Substitutions in a minibinder against a Sphingomonas RelE/ParE family toxin

The target is a type II toxin-antitoxin system RelE/ParE family toxin from Sphingomonas.

Target sequence: MIKVRWPIGTARQVHTIVAYVRRYDVRAADDISTRLFALVESLKTFPHRGRHAGEGLRQMTGVPPYGLTYEVTGDEVVILDVRHGRRRPYRQRG

Starting binder sequence: QSSSDAAFRLASSIRFARFEERLKEAEKIENDEEYQEKITEVFSKYGGFSRKAAIEILEELEKQ

Computed backbone of the complex, before any changes:
Amino acid sequence: MIKVRWPIGTARQVHTIVAYVRRYDVRAADDISTRLFALVESLKTFPHRGRHAGEGLRQMTGVPPYGLTYEVTGDEVVILDVRHGRRRPYRQRG
Amino acid sequence: QSSSDAAFRLASSIRFARFEERLKEAEKIENDEEYQEKITEVFSKYGGFSRKAAIEILEELEKQ
């Protein structure tokens, strides 16, 4: 059975996303959180469902507009990054 | 329905505050395996899968 591991920074990213959305829509935030966690849980059964993203990384966009980057190492899935995949009002070009 | 919606939003707010609190506790854990166990628990209870847990919070409050 595949284990899912969360680096500290990535766990905080999820909280930051949910906190941001809650400012505008509590139900949307709960929905995003629920769908994101369900997507991650699916990796226990289908660890290779994400698209190849270079250097052993895989990526999924199953909770638009958020993307999930992870890697499969042995019997573990490591959640490396969770971020918004679209331009947002608060974001400046980088 | 409408009153049910307001109660649900209250429970959601309490759940989210608990999420922040538990996440801060997990971030202080230095041992990696202990951290992973704690963070898994935090997401399982407070990460949004637990509409039932939100309802249980409301039931706890009503018993006070």

All structures and binding effects described here are computed predictions, not measurements.

1. The Phe8Tyr variant and the starting design, our first reference, bind the target about equally: true or false? False; the variant is predicted to bind better. In the binder's first helix, Phe8 lies against the target's Arg27. Tyrosine keeps that contact and adds a hydrogen bond to the target's Asp30, so its hydroxyl probably supplies the gain. This variant becomes the reference.

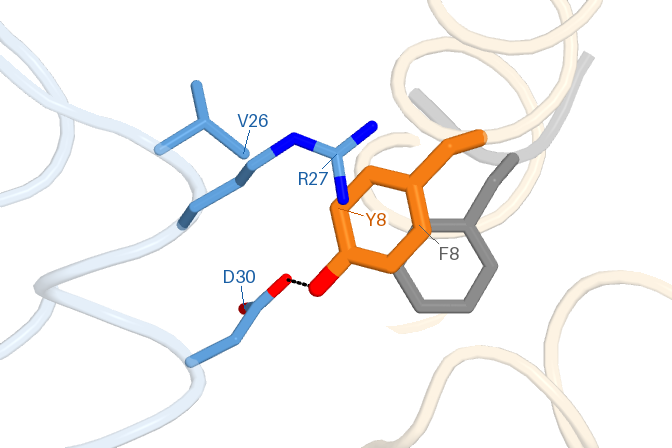
Phe8Tyr near the target's Val26, Arg27 and Asp30, with the old side chain gray, the new one orange and target residues blue. The close-ups each come from a single predicted structure, whose polar contacts are dashed; some don't hold up in repeat predictions, and the text doesn't count them.

2. Does Ile39Val leave the binder's affinity intact? Yes, predicted affinity holds. Ile39, in the second helix, rests on the target's Trp6 and Ala11. The shorter valine keeps only Trp6, but the binder's Leu23 now meets Ala11, perhaps compensating. The reference keeps isoleucine.

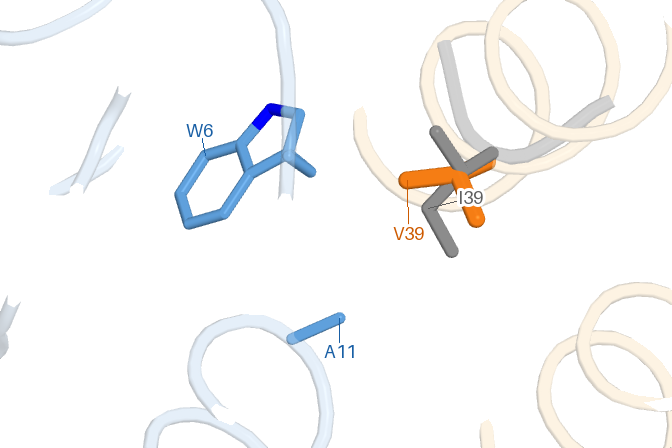
Ile39Val with the target's Trp6 and Ala11.

3. Might the Ser12Tyr variant be expected to bind more poorly? Yes, poorer binding is expected. From the first helix, Ser12 hydrogen-bonds to the target's Arg22 and Asp30. Tyrosine gives up those bonds to lie against Val26 and Asp30. A small hydroxyl seems to suit this charged spot better than a bulky ring, and serine stays.

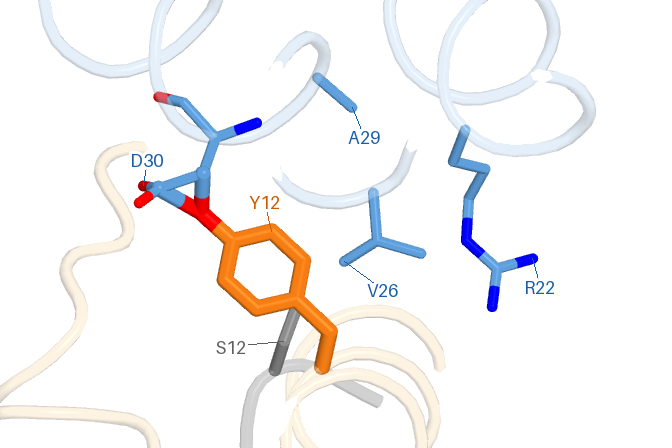
Ser12Tyr with the target's Arg22, Val26, Ala29 and Asp30.

4. Is it true that Phe43Met + Gly47Leu binds about as well as the reference? No, it is predicted to bind better. In the second helix, methionine keeps phenylalanine's contacts with the target's Trp6 and Ala11 and trades Phe37 for Val14. In the following loop, Gly47 offered a backbone hydrogen bond to the target's Ser33; leucine packs against Val14, Ser33 and Phe37, and its backbone bonds to that of Thr34. Fuller coverage of this hydrophobic patch may explain the gain, though neither substitution can be credited alone. Both are carried forward.

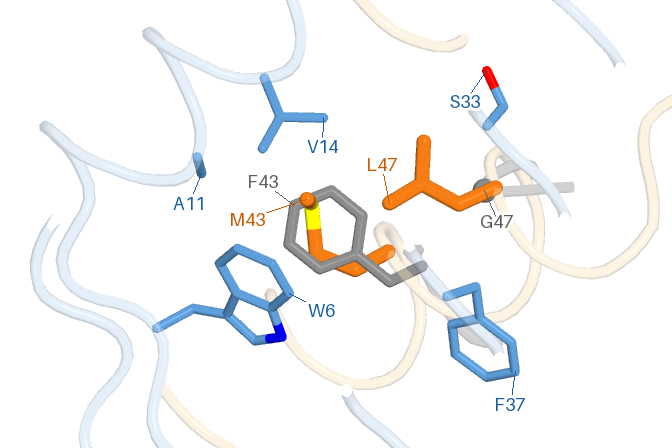
Phe43Met + Gly47Leu with the target's Trp6, Ala11, Val14, Ser33 and Phe37.

5. Does affinity survive Gly48Pro? It does, and is actually predicted to increase. Gly48, in the binder's loop, only grazes the target's Thr34 and Phe37, whereas the proline ring settles against both. The binder's Arg15 and Leu47 backbone gain hydrogen bonds to the target's Ser33, and Ser12 regains one to Asp30 that was lost in the previous variant. Proline may also steady the loop in a useful shape. It joins the reference.

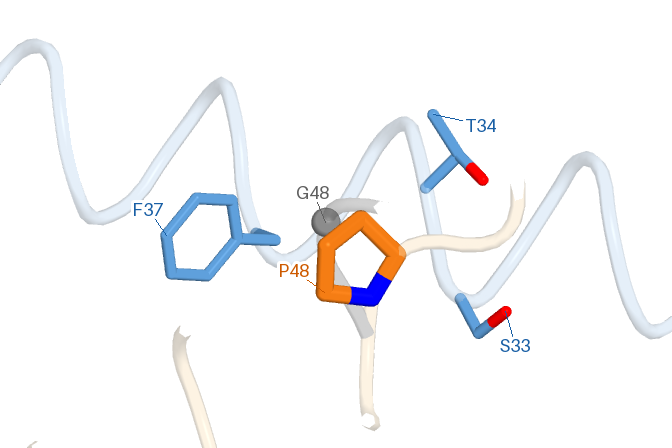
Gly48Pro with the target's Ser33, Thr34 and Phe37.

6. Should we expect weaker binding from Gln36Leu? Yes, the prediction is weaker. Gln36, in the second helix, lies along the target's Arg5 and hydrogen-bonds to the backbone of Trp6. Leucine keeps the packing but has no polar group to make that bond, and the binder's Asp32 also loses its salt bridge to Arg5. The amide appears to matter here, so glutamine remains.

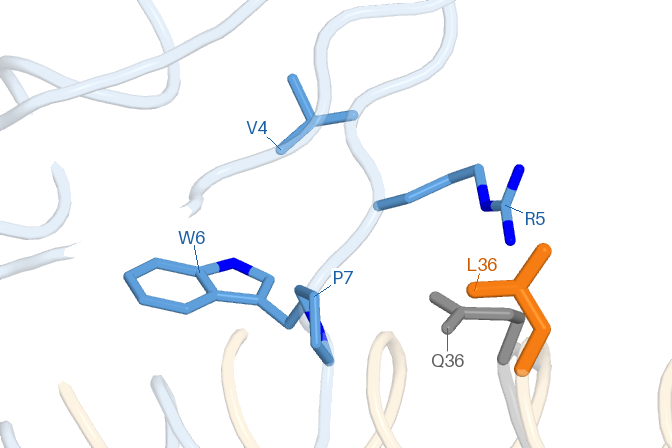
Gln36Leu with the target's Val4, Arg5, Trp6 and Pro7.

7. Ser12Ala + Glu27Pro binds about as well as the reference: true or false? False; it is predicted to bind worse. Alanine lacks the hydroxyl that bonded to the target's Arg22 and Asp30. Proline, late in the first helix, replaces a salt bridge to the target's Arg12 with a contact to Ile8, and the binder's Glu20 loses its bridge to Arg12 too. Lost polar bonds or a helix strained by proline could be responsible. Neither substitution is kept.

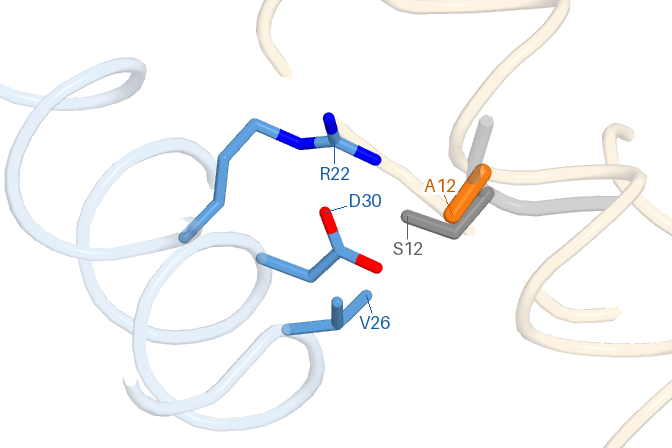
Ser12Ala with the target's Arg22, Val26 and Asp30.

8. Is affinity preserved with Glu27Leu + Met43Leu? Yes, the model leaves it about the same. Leu27 exchanges the salt bridge for packing on the target's Ile8 and Arg12, while Leu43 keeps Trp6 but loses Ala11 and Val14. The Glu27 bridge therefore looks dispensable, although a gain at one position could mask a loss at the other. The reference is unchanged.

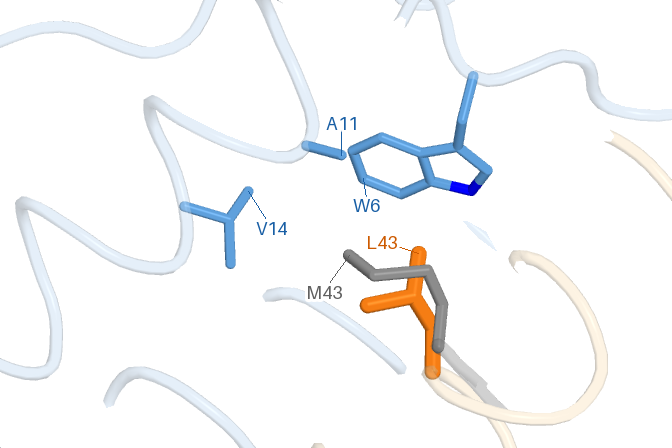
Met43Leu with the target's Trp6, Ala11 and Val14.

9. Might Met43Arg be expected to weaken binding? Yes, it should bind worse. Arginine reaches the target's Trp6 and Phe37 but leaves Ala11 and Val14, and the binder's Tyr35 loses its backbone partners, the target's Trp6 and Ile8. Since leucine also left Ala11 and Val14 without a net penalty, the likelier problem is a charge in a hydrophobic patch. Methionine stays.

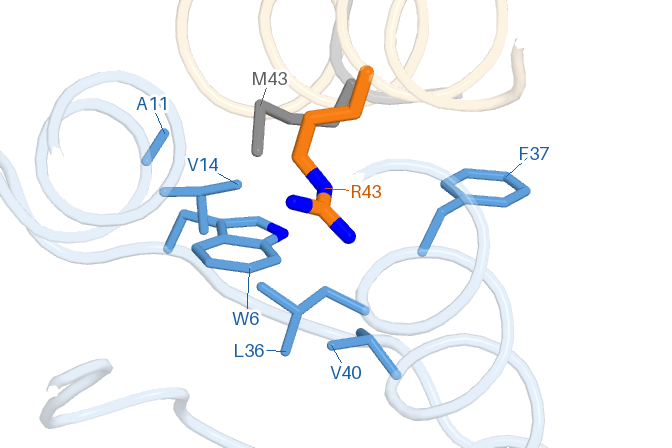
Met43Arg with the target's Trp6, Ala11, Val14 and Phe37.

10. Is it true that Ile39Val, made in the present reference, binds about equally well? True, according to the prediction. Valine again retains the target's Trp6 and loses Ala11, this time with no new contact elsewhere. Isoleucine's extra reach seems to add little, though it remains in the reference.

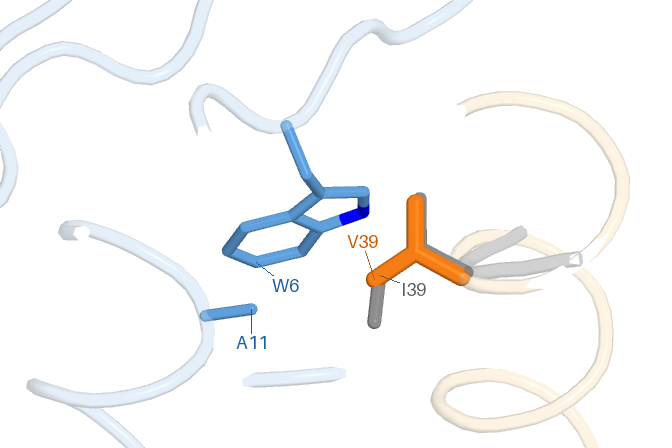
Ile39Val with the target's Trp6 and Ala11.

11. Does Asp5Glu leave affinity intact? Yes, computed affinity is about the same. Near the start of the first helix, either acid forms a salt bridge with the target's Arg27, whose long, flexible side chain can presumably adjust to both lengths. Aspartate is retained.

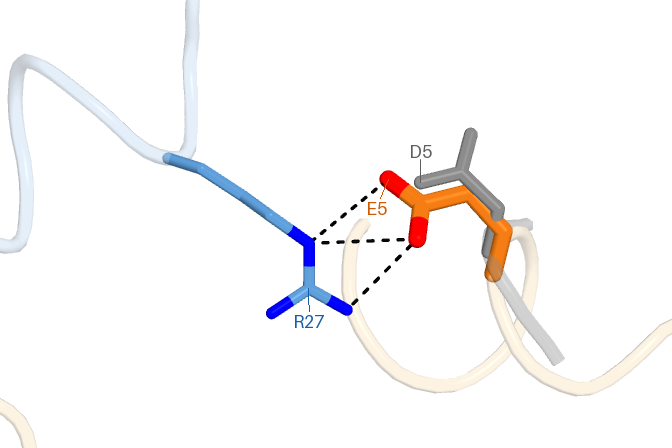
Asp5Glu with the target's Arg27.

12. Would we expect Ser50Thr to bind more poorly? No, binding should be similar. Neither serine nor threonine at this loop position makes a lasting contact with the target, so the added methyl group probably has little to affect. The reference keeps serine.

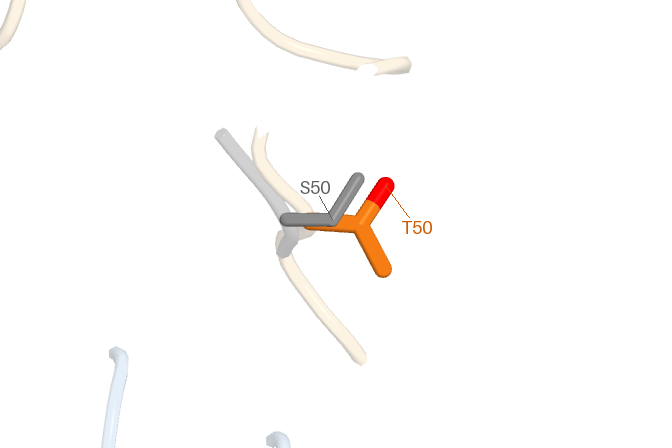
Ser50Thr, with no target residue near enough to be drawn.

13. Phe16Thr + Tyr35Arg binds about as well as the reference: true or false? False; it is predicted to bind far worse. Phe16, in the first helix, spreads across the target's His15, Val18, Ala19 and Arg22, whereas threonine makes only a backbone hydrogen bond to His15. Tyr35, in the second helix, packs against the target's Pro7 and Ile8 and bonds to the backbone of Trp6 and Ile8; arginine holds no stable contact. Losing either aromatic ring could be costly, and both stay in the reference.

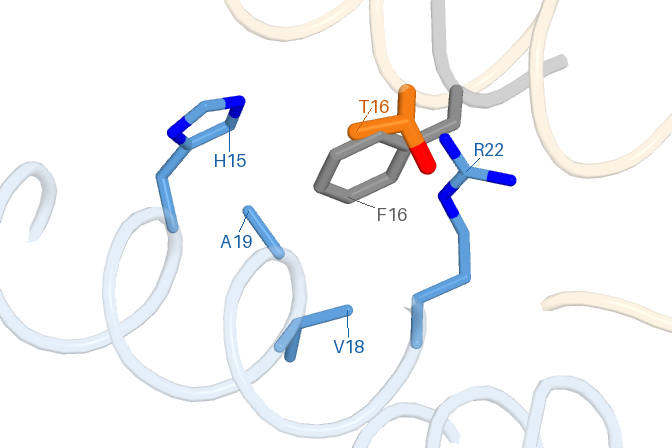
Phe16Thr with the target's His15, Val18, Ala19 and Arg22.

14. Does affinity hold up with Leu47Tyr? No, predicted affinity drops sharply. Tyrosine retains leucine's contacts with the target's Val14, Ser33 and Phe37 and even adds Val18. However, hydrogen bonds to Ser33 from its own backbone and from the binder's Arg15 disappear, as does the bond from the binder's Glu20 to the target's His15. The ring may be too large to let its neighbours sit properly. Leucine remains.

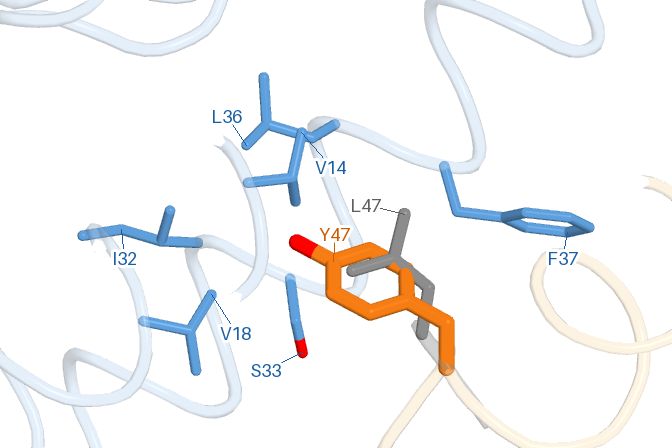
Leu47Tyr with the target's Val14, Val18, Ser33 and Phe37.

15. Might Tyr35Gln + Ser44Lys be expected to bind more poorly? No, similar binding is expected. Glutamine loses tyrosine's hydrogen bonds and only brushes the target's Ile8, while Lys44, in the second helix, touches Phe37 as serine did. The binder's Ile39 and Leu47 pick up contacts with the target's Ile8 and Trp6, respectively, perhaps compensating. This points toward Phe16Thr as the costlier change in variant 13, without proving it, since arginine and glutamine differ. The reference stands.

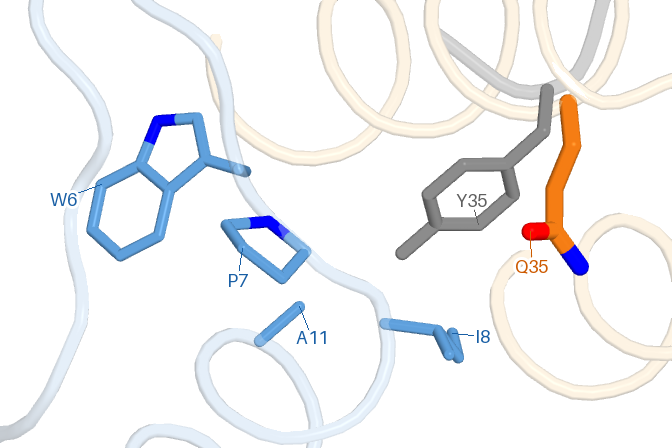
Tyr35Gln with the target's Trp6, Pro7, Ile8 and Ala11.

16. Is it true that Leu47Pro and the reference bind about equally? No, the variant is predicted to bind far worse. Proline keeps only the target's Phe37, losing Val14 and Ser33. It has no backbone NH to donate, and the bond to Ser33 is gone. Taken with tyrosine, this suggests that the site needs a hydrophobic side chain of the right size and a loop free to fit around it. Leucine is kept.

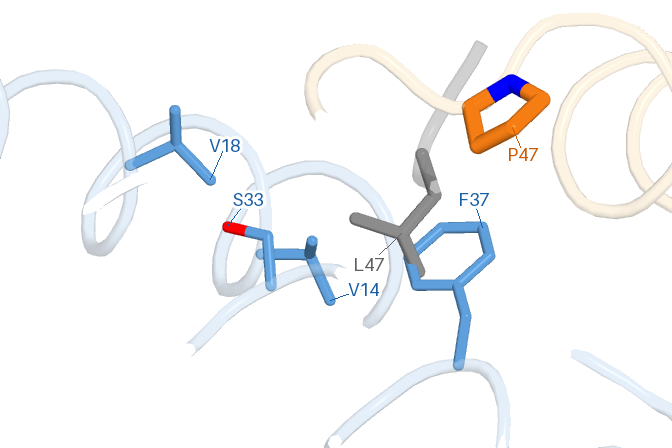
Leu47Pro with the target's Val14, Val18, Ser33 and Phe37.

17. Does Glu20Pro + Leu23Lys leave affinity intact? No, predicted affinity falls steeply. In the first helix, Glu20 forms a salt bridge with the target's Arg12 and a hydrogen bond with His15, and Leu23 packs against both. The variant cannot be placed reliably on the target, so its new contacts are unknown. Proline might disrupt the helix, and lysine might repel Arg12. Neither is adopted.

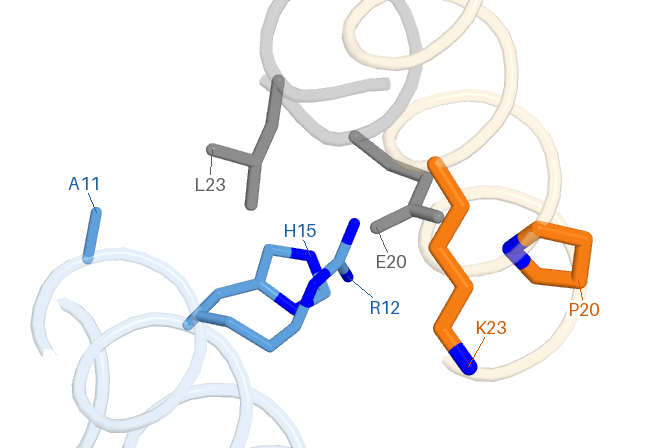
Glu20Pro + Leu23Lys, laid onto the reference's pose, with the target's Ala11, Arg12 and His15.

18. Should Asp32Trp be expected to weaken binding? No, it should bind similarly. Early in the second helix, Asp32 forms a salt bridge with the target's Arg5. Tryptophan lies against that arginine instead, so the packing may replace the bridge, or the bridge may contribute little. Aspartate stays.

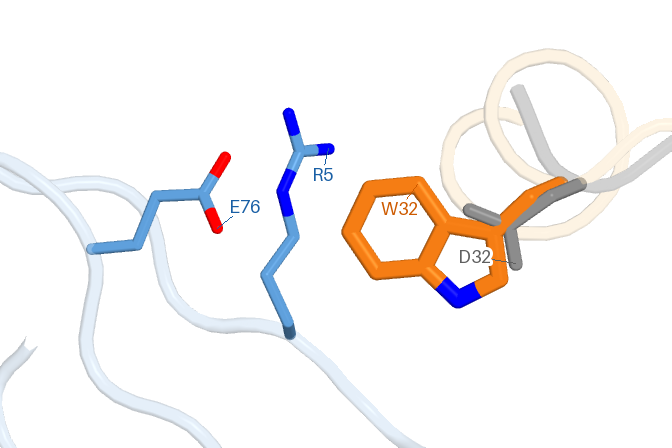
Asp32Trp with the target's Arg5 and Glu76.

The best design overall is variant 5, carrying Phe8Tyr + Phe43Met + Gly47Leu + Gly48Pro. Its interface is modelled with confidence, and it is predicted to bind far better than the starting design.

Final binder sequence: QSSSDAAYRLASSIRFARFEERLKEAEKIENDEEYQEKITEVMSKYLPFSRKAAIEILEELEKQ

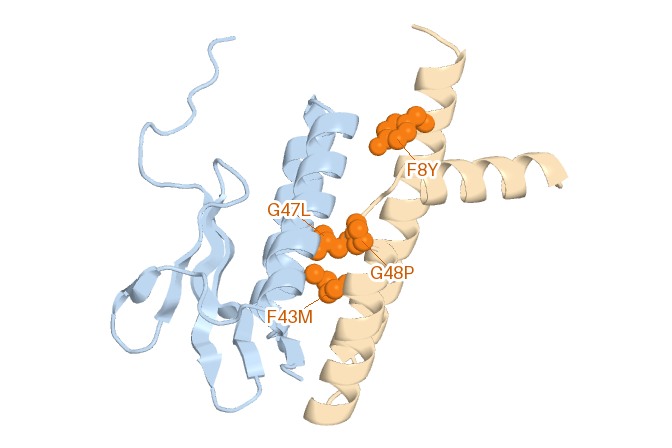
The final complex, with the target pale blue, the binder pale orange and side chains that differ from the start as orange spheres.

What, then, does this target want? The predictions favor covering its Trp6, Ala11, Val14 and Phe37 with well-fitted hydrophobic side chains: isoleucine or valine at binder position 39, methionine or possibly leucine at 43, leucine at 47 and proline at 48. Around that patch they favor hydrogen bonds, from Tyr8 to the target's Asp30, from Ser12 to Arg22 and Asp30, and from Gln36 to the Trp6 backbone. They also favor keeping the binder's Phe16, Glu20 and Leu23 against the target helix bearing Arg12 and His15, though these were changed only in paired substitutions.

Binder positions 5, 32 and 50 look more forgiving, as do 27, 35 and 44 in certain combinations. The predictions argue against tyrosine at 12, leucine at 36, arginine at 43, tyrosine or proline at 47 and, less certainly, proline within the first helix.